Researcher: The target is the tail terminator from Xanthomonas: MASPRARLRAAMGECLGRIRRVDGFATDAGQAFTLEPGQVDADESAVLTVLITKQQRATQPALVRTHRLTTAAVVIKVPSPPGAEQSELDDAISDVETAFTGQQSRFPQGIEFPQYVSMEPVPPEPGSGWVGAVVTYQSHIPIQ

The starting antibody Fv is: VH: QITLKESGPTLVKPTQTLTLTCTVSGFVLKFNGVHWIRQPPGKALEWLGVILFADIKYYNAAFMSRLTITKDNSKNQVVLTMNNMDPVDTATYYCARSPFGETRLDYWGQGTLVTVSS VL: DIQMTQSPSSLSASVGDRVTITCKASQDINKKLAWYQQKPGKAPKLLIYDASKRFTGVPDRFSGSGYGTDFTFTISSLQPEDIATYFCQQDYRYPYTFGQGTKLEIK

Predicted structure:
């Protein structure tokens, strides 16, 4: 059985995989979703993934012995043409936030539906040809 | 404009703890990876570990029990701590950057030679 | 760990010669291979990444190719300033691993 962390990442990935222009999103970032970002040629395609960045004591007393408050980062890196970097970034971020809307049923029993925490754009280096952001979510997930 | 520079002691006695600082500029440390690599005299390079965004860390298993990498984004500093130094750990130590979302080591510091002897 | 084996271990060539160095990975690393130049007492410099992509500022005479386990690095016309040790490195999986190097000298 997959670990609770792996189950959270996979369920978030199913939501993010929905990001397709043909399905009404502004970008196709979902085509680039991967659980294993190190296996992707990031120079030639977008990268969209979910990483666990922190686990802490649960915030609710009833959950302290059975769950951990888990922070998951959605990492976005998409190609963008020169002069359109901000617009591409805005669209990708909005698509990520939209991708979770109405998707509570995709999350396994015991895994809290991820709650939005923050968004932080990643300053691109001049001439890099991509834009990036980190969108952070939190979820209480079981210890086992 | 992108620079990394290693600093710290050049001589350490056996069993002591080595602490090296990598000071960076020209890029946003928060989002980039910084790796530590060493090169024993006349030998191949050895990758020690990395600290990525959100303090995600990976260590070479061969050094994992005595190695710690931390960073302070506000100071543009990455710190390597290596416990229980031995003469075989004598090497030039480098820090190097991987860009956000990339794996390549594109910019390296000049390196600092650390000698471990009595 | 992925082992990287280079050949030859040393090489002597004349200015203007075509120089070829090979690197073999112990398992499939896709195209995640880099080539570095290191001069004595200096830090490594990245030349080639993702097997064939030239890093910023690297002269056209440096090139690379390969996929999977077998990789080749080429200097099309050797220059006097190219005296150095060259080595490969995989960035496919942690720990990153390096070839033992090829020492290049001018005849």
């Amino acid at each position: 059985m997959a670990s609770p962390r792996a189950r959270l990442r996979a369920a978030m990935g199913e939501c993010l995989g929905r990001i397709r222009r043909v399905d009404g999103f502004a970008t196709d970032a979902g085509q680039a979703f991967t659980l294993e970002p190190g296996q992707v040629d990031a120079d030639e395609s977008a990268v969209l993934t979910v990483l666990i960045t922190k686990q802490q004591r649960a915030t609710q007393p009833a959950l302290v012995r059975t769950h951990r408050l888990t922070t998951a980062a959605v990492v976005i890196k998409v190609p963008s043409p020169p002069g359109a970097e901000q617009s591409e970034l805005d669209d990708a971020i909005s698509d990520v936030e939209t991708a979770f809307t109405g998707q509570q049923s995709r999350f396994p029993q015991g895994i809290e539906f991820p709650q939005y925490v923050s968004m932080e754009p990643v300053p691109p280096e001049p001439g890099s040809g991509w834009v990036g952001a980190v969108v952070t979510y939190q979820s209480h997930i079981p210890i086992q | 404009q992108i620079t990394l520079k290693e600093s710290g002691p050049t001589l350490v006695k056996p069993t002591q703890t080595l602490t090296l600082t990598c000071t960076v500029s020209g890029f946003v440390l928060k989002f980039n990876g910084v790796h530590w690599i060493r090169q024993p005299p006349g030998k191949a390079l050895e990758w020690l570990g990395v600290i990525l965004f959100a303090d995600i860390k990976y260590y070479n298993a061969a050094f994992m029990s005595r190695l710690t990498i931390t960073k302070d984004n506000s100071k543009n500093q990455v710190v390597l701590t290596m416990n229980n130094m031995d003469p075989v750990d004598t090497a030039t130590y480098y820090c190097a950057r991987s860009p956000f979302g990339e794996t390549r080591l594109d910019y390296w510091g000049q390196g600092t030679l650390v000698t471990v002897s009595s | 760990d992925i082992q990287m084996t280079q050949s030859p271990s040393s090489l002597s060539a004349s200015v203007g010669d075509r120089v070829t160095i090979t690197c073999k990975a112990s398992q499939d690393i896709n195209k995640k291979l880099a080539w570095y130049q290191q001069k004595p007492g200096k830090a490594p410099k990245l030349l080639i990444y993702d097997a064939s992509k030239r890093f910023t500022g690297v002269p056209d005479r440096f090139s690379g190719s390969g996929y999977g386990t077998d990789f080749t690095f080429t200097i099309s016309s050797l220059q006097p300033e190219d005296i150095a040790t060259y080595f490969c490195q995989q960035d496919y999986r942690y720990p990153y691993t390096f070839g033992q190097g090829t020492k290049l000298e001018i005849k």

Modeller: All structures and binding outcomes here are computed predictions, not laboratory measurements.

Researcher: Numbering each chain sequentially, with H: for heavy, L: for light and no prefix for the target, what do H:Phe27→Ala and L:Tyr49→Ile do?

Modeller: H:Phe27 in CDR-H1 grazes Glu125, while framework residue L:Tyr49 rests against Asp43 and hydrogen-bonds to it. Predicted binding is about unchanged, so the starting design stays. Neither new residue holds a contact, and salt bridges to Asp41 and Asp43 disappear, suggesting that some contacts with this acidic loop are dispensable.

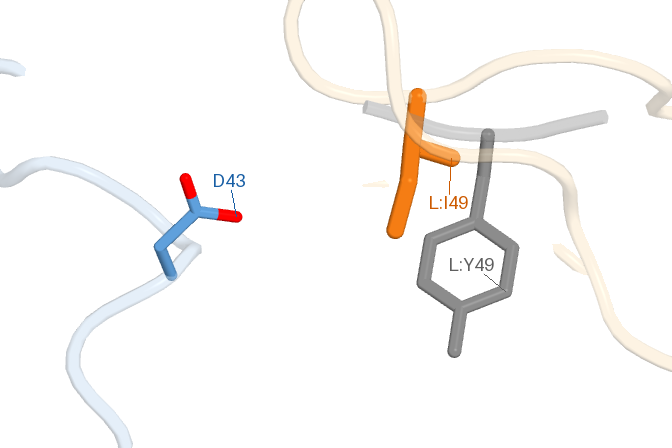
L:Tyr49→Ile is shown beside Asp43, with the old side chain gray, the new one orange and the target blue. In every panel, a dashed line is a polar contact in that particular model; only those that persist from model to model count as bonds in the text.

Researcher: What about H:Phe53→Ile in CDR-H2?

Modeller: The ring covers Leu51, Ala73, Val75 and Val134 on the target's strands. This mutant is about level by the score and is not kept. Isoleucine only brushes Leu51 and Val134, so extensive packing here seems unnecessary.

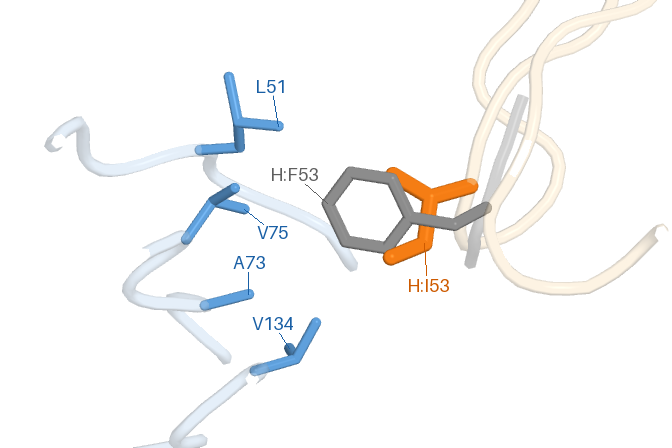
H:Phe53→Ile is shown with Leu51, Ala73, Val75 and Val134.

Researcher: And L:Tyr92→Asn in CDR-L3?

Modeller: The tyrosine lies against Gln39 and hydrogen-bonds to it. The modelled interaction hardly changes, and tyrosine stays. Asparagine makes no lasting contact, which suggests that Gln39 contributes little.

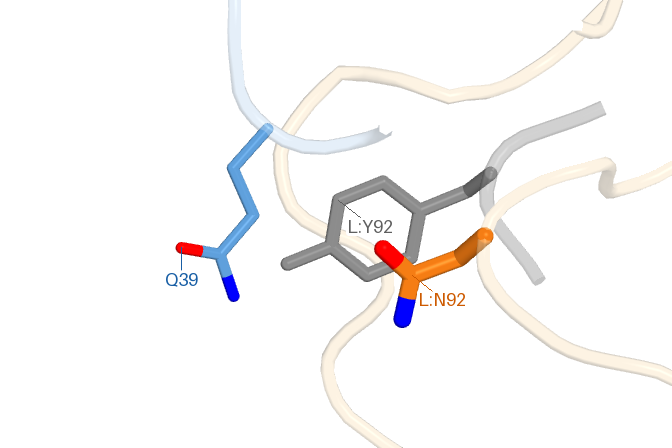
L:Tyr92→Asn is shown with Gln39.

Researcher: What does H:Arg97→Met do in CDR-H3?

Modeller: The arginine forms a salt bridge with Glu125. The replacement is predicted to weaken binding. Methionine still touches Glu125 but is neutral, so the positive charge probably matters.

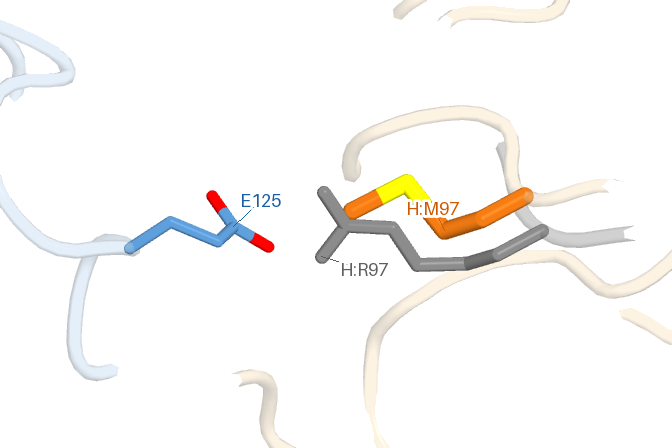
H:Arg97→Met is shown with Glu125.

Researcher: How does H:Ala54→Asn fare?

Modeller: This CDR-H2 alanine sits against Thr53. The mutant is inferior by the score. Asparagine keeps that contact without adding a hydrogen bond, so its amide may give up water without finding a partner.

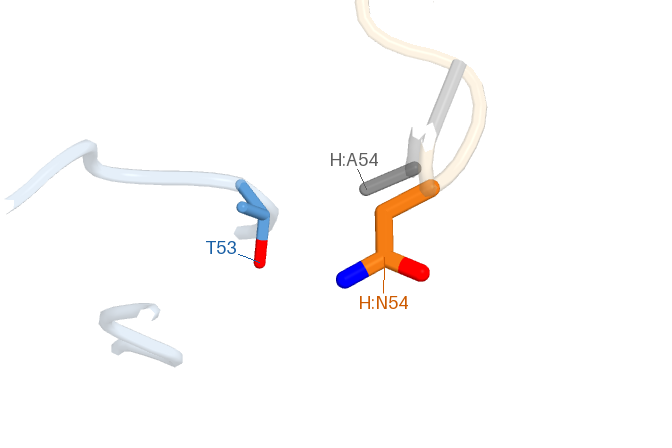
H:Ala54→Asn is shown with Thr53.

Researcher: What about H:Phe53→Asn with H:Arg104→Tyr?

Modeller: H:Phe53 covers the hydrophobic strand patch, and H:Arg104 in CDR-H3 pairs with Asp43. This mutant is far less likely to bind, by the model. It has no reliable placement, so new contacts cannot be read. A polar residue may suit the patch poorly, but the two effects cannot be separated.

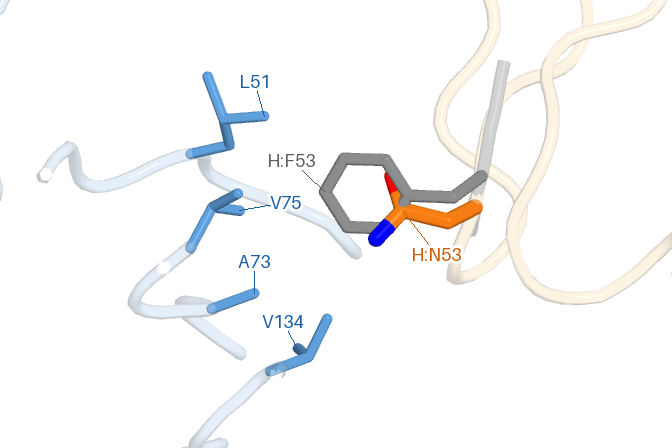
H:Phe53→Asn is shown with Leu51, Ala73, Val75 and Val134.

Researcher: And H:Phe53→Leu alone?

Modeller: Again the outgoing ring touches Leu51, Ala73, Val75 and Val134. The replacement is predicted to boost binding, giving the best design so far. Leucine only grazes Thr53 and Val75. Elsewhere, H:Ile2 meets Glu125, L:Lys31 meets Ala42 and L:Tyr92 meets Gly38. H:Glu102 no longer sits near the like-charged Asp43, though salt bridges to Asp41 and Asp43 go. Since isoleucine gives no gain, leucine's particular shape may let the whole interface settle differently.

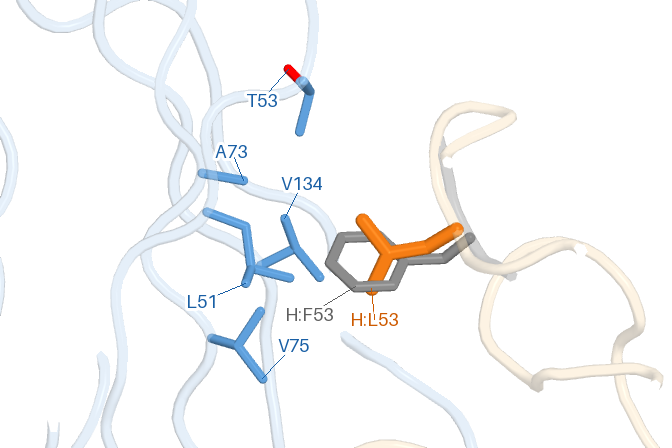
H:Phe53→Leu is shown with Leu51, Thr53, Ala73, Val75 and Val134.

Researcher: On that background, what do H:Phe31→Asp and L:Tyr92→Val do?

Modeller: H:Phe31 in CDR-H1 nestles against Glu120, Val122, Pro123 and Val134, while L:Tyr92 contacts Gly38 and Gln39. The modelled interaction gets much weaker, with no dependable bound arrangement. Losing the ring and putting an acid near Glu120 is a plausible cause, though this pair does not isolate it.

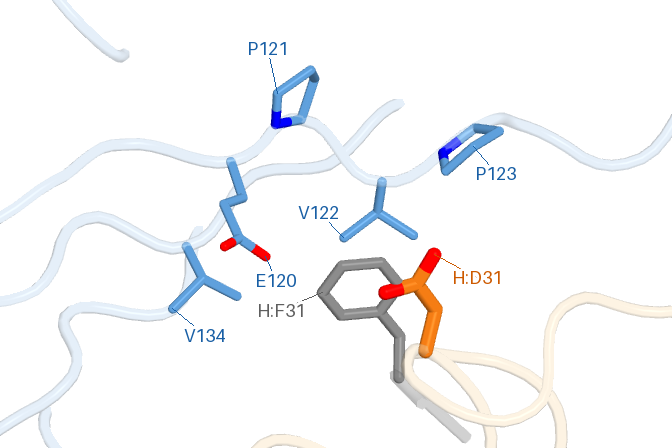
H:Phe31→Asp is shown with Glu120, Pro121, Val122, Pro123 and Val134.

Researcher: What about H:Phe31→Leu by itself?

Modeller: It replaces the same ring against Glu120, Val122, Pro123 and Val134. This is predicted to diminish binding sharply, and the antibody's placement becomes uncertain. Hydrophobicity alone seems insufficient; the site probably needs the ring's broad, flat face.

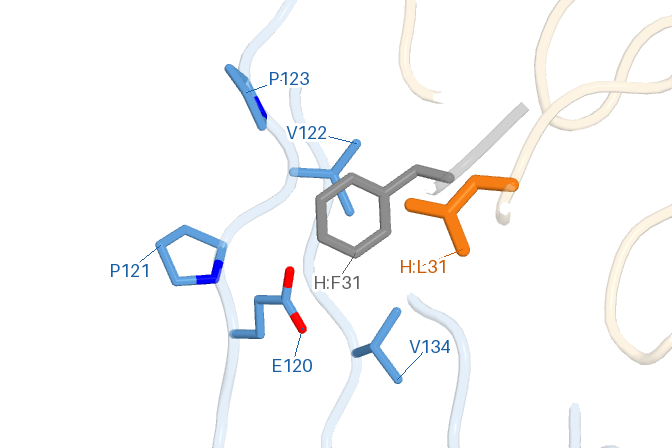
H:Phe31→Leu is shown with Glu120, Pro121, Val122, Pro123 and Val134.

Researcher: What happens with H:Gly101→Tyr in CDR-H3?

Modeller: The glycine just reaches Val47. The mutant is inferior by the score to the best design so far. Tyrosine presses against Pro37, Val47 and Val75 and makes a backbone hydrogen bond to Lys77. However, the antibody shifts, shedding contacts with Glu125, Ala42 and Gly38 and bringing H:Asp106 near the like-charged Glu125. The bulk probably disturbs the wider fit.

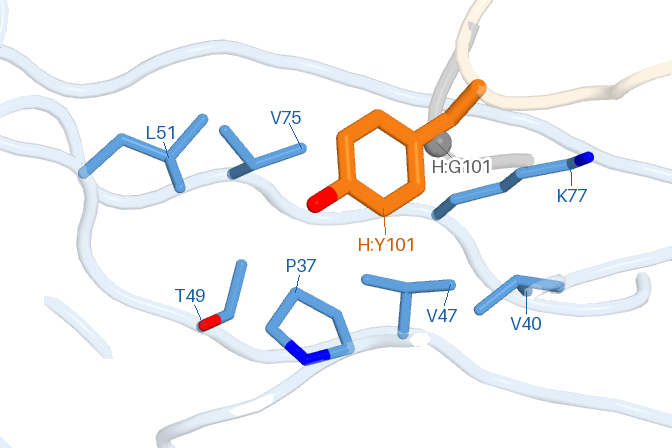
H:Gly101→Tyr is shown with Pro37, Val47, Val75, Lys77 and their neighbours.

Researcher: And next door, H:Glu102→Thr?

Modeller: The glutamate forms a salt bridge with Lys77. By the model, the mutant is much less likely to bind. Threonine scarcely reaches Lys77, and H:Phe100 loses contact with Val134, so the charge pair may also help seat CDR-H3.

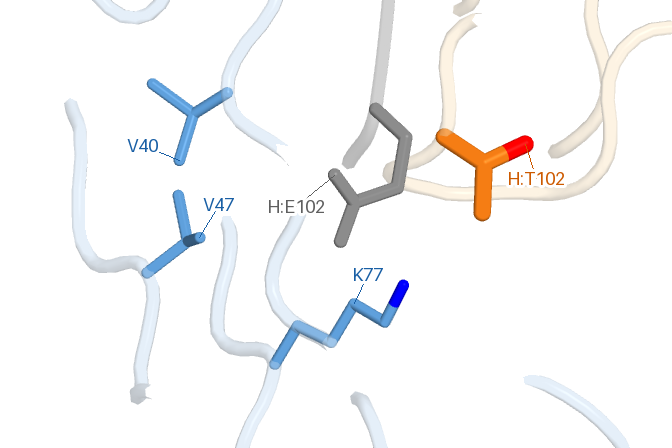
H:Glu102→Thr is shown with Val40, Val47 and Lys77.

Researcher: How about H:Ile56→Leu with H:Tyr58→His, both in CDR-H2?

Modeller: H:Ile56 leans on Leu51 and Thr53, while H:Tyr58 has no stable target contact. Together the replacements are predicted to strengthen binding, and both carry forward. Leucine touches the same residues and histidine also lacks a stable contact, so the contacts do not explain the gain, and neither replacement can take sole credit.

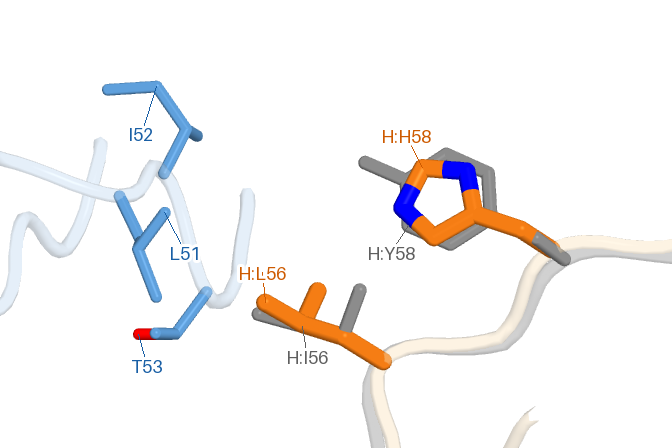
H:Ile56→Leu and H:Tyr58→His are shown with Leu51, Ile52 and Thr53.

Researcher: What do H:Phe27→Arg and H:Val28→Leu do in CDR-H1?

Modeller: H:Phe27 skims Glu125, and H:Val28 rests on Pro123. The modelled interaction gets far weaker. Arginine gains a salt bridge with Glu125 and touches Pro126, but leucine makes only a glancing contact with Pro123, and H:Glu102 comes near Asp43. Looser packing and repulsion may outweigh the new bridge, though either replacement could be responsible.

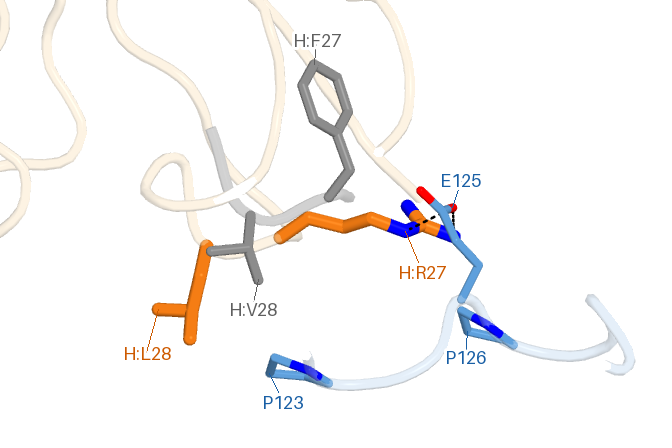
H:Phe27→Arg and H:Val28→Leu are shown with Pro123, Glu125 and Pro126.

Researcher: What about H:Ala54→Gln?

Modeller: The alanine still sits against Thr53. This mutant is superior by the score and becomes the best design so far. Glutamine keeps the contact and hydrogen-bonds to Thr53 and Thr136, while H:Thr103 settles against Pro37. Being one carbon longer than asparagine probably lets its amide reach the threonines.

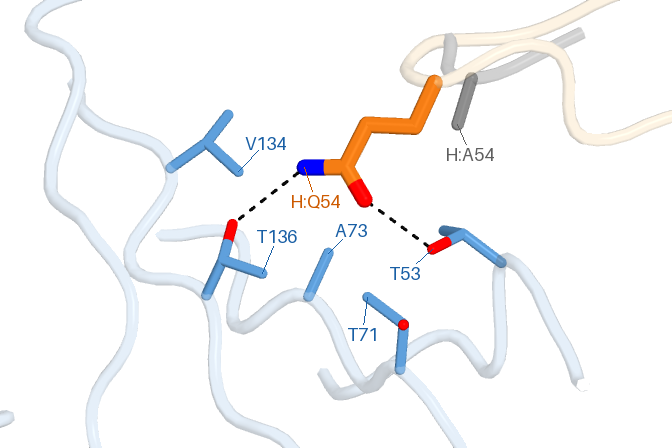
H:Ala54→Gln is shown with Thr53, Thr71, Ala73, Val134 and Thr136.

Researcher: And H:Gly26→Asp with H:Glu102→Arg?

Modeller: H:Gly26 in CDR-H1 brushes Glu125, and H:Glu102 pairs with Lys77. The combination is predicted to diminish binding. Aspartate holds no contact. Arginine touches Asp43 and hydrogen-bonds to the Ser45 backbone, but puts positive charge beside Lys77, and H:Phe100 loses Trp130. The new contacts may only partly offset the lost bridge, although the effect of H:Asp26 is not isolated.

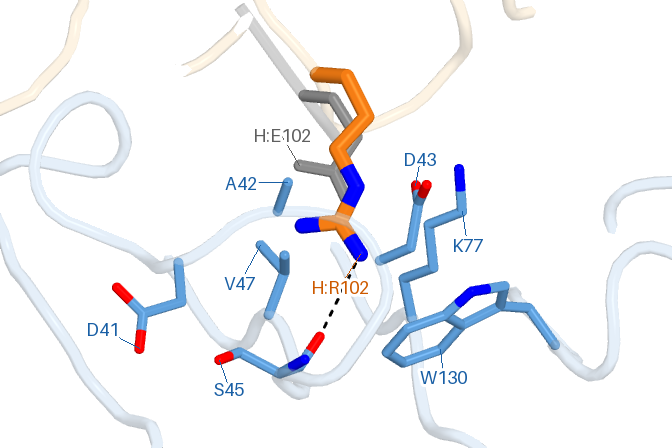
H:Glu102→Arg is shown with Asp43, Ser45, Lys77, Trp130 and their neighbours.

Researcher: What about H:Thr103→Val with L:Asp91→His?

Modeller: H:Thr103 in CDR-H3 lies against Pro37, and L:Asp91 in CDR-L3 grazes Gly38. Predicted binding stays about the same, so neither is kept. Valine lightly touches Pro37 and Gly38, and histidine skims Gly38. New bonds from L:Lys31 to Asp41 and L:Lys32 to the Val40 backbone may balance the looser packing.

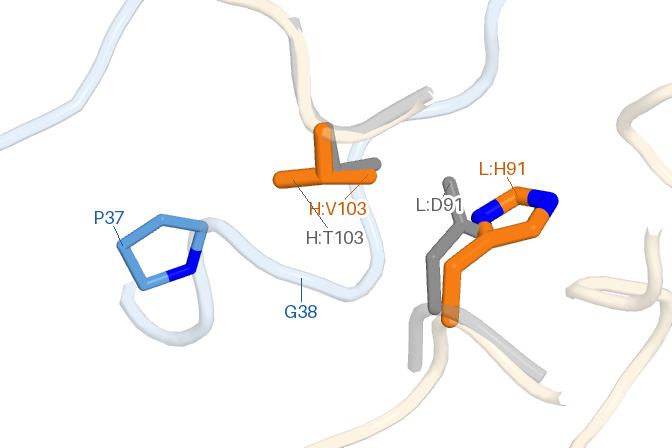
H:Thr103→Val and L:Asp91→His are shown with Pro37 and Gly38.

Researcher: Which design is best overall?

Modeller: The one carrying H:Phe53→Leu, H:Ala54→Gln, H:Ile56→Leu and H:Tyr58→His. By the model, it is far more likely to bind than the start, and its interface is confidently predicted.

Its sequence is: VH: QITLKESGPTLVKPTQTLTLTCTVSGFVLKFNGVHWIRQPPGKALEWLGVILLQDLKHYNAAFMSRLTITKDNSKNQVVLTMNNMDPVDTATYYCARSPFGETRLDYWGQGTLVTVSS VL: DIQMTQSPSSLSASVGDRVTITCKASQDINKKLAWYQQKPGKAPKLLIYDASKRFTGVPDRFSGSGYGTDFTFTISSLQPEDIATYFCQQDYRYPYTFGQGTKLEIK

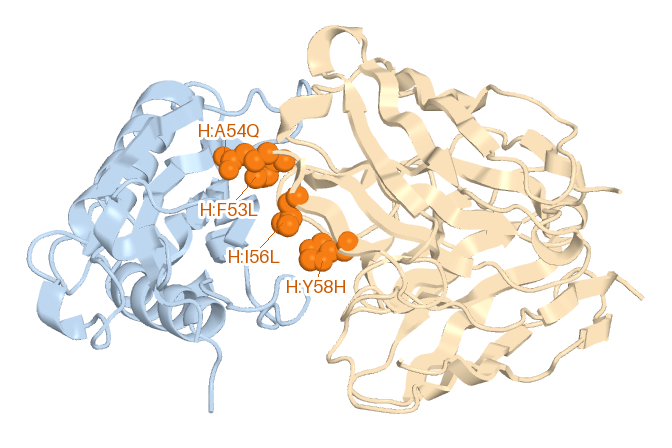
The whole final complex is shown with the target pale blue, the binder pale orange and the side chains that differ from the start as orange spheres.

Researcher: So what does this target want from a binder?

Modeller: The predictions favor an aromatic ring at H:31 against Val122, Pro123 and Val134, a positive charge at H:97 for Glu125, and a negative one at H:102 for Lys77. H:Phe100 packs among Val75, Val122, Trp130 and Val134, and H:Lys30 pairs with Glu120, though no mutant tests either. In CDR-H2, they favor leucine at H:53, an amide at H:54 long enough to reach Thr53 and Thr136, and H:Leu56 together with H:His58. The contacts of L:Tyr49 and L:Tyr92 look more forgiving.

They argue against removing the H:31 ring, breaking the H:97 or H:102 charge pairs, adding bulk at H:101, using a short amide at H:54, and combining H:Arg27 with H:Leu28 or H:Asn53 with H:Tyr104. An extra contact appears to help only when the surrounding fit is preserved.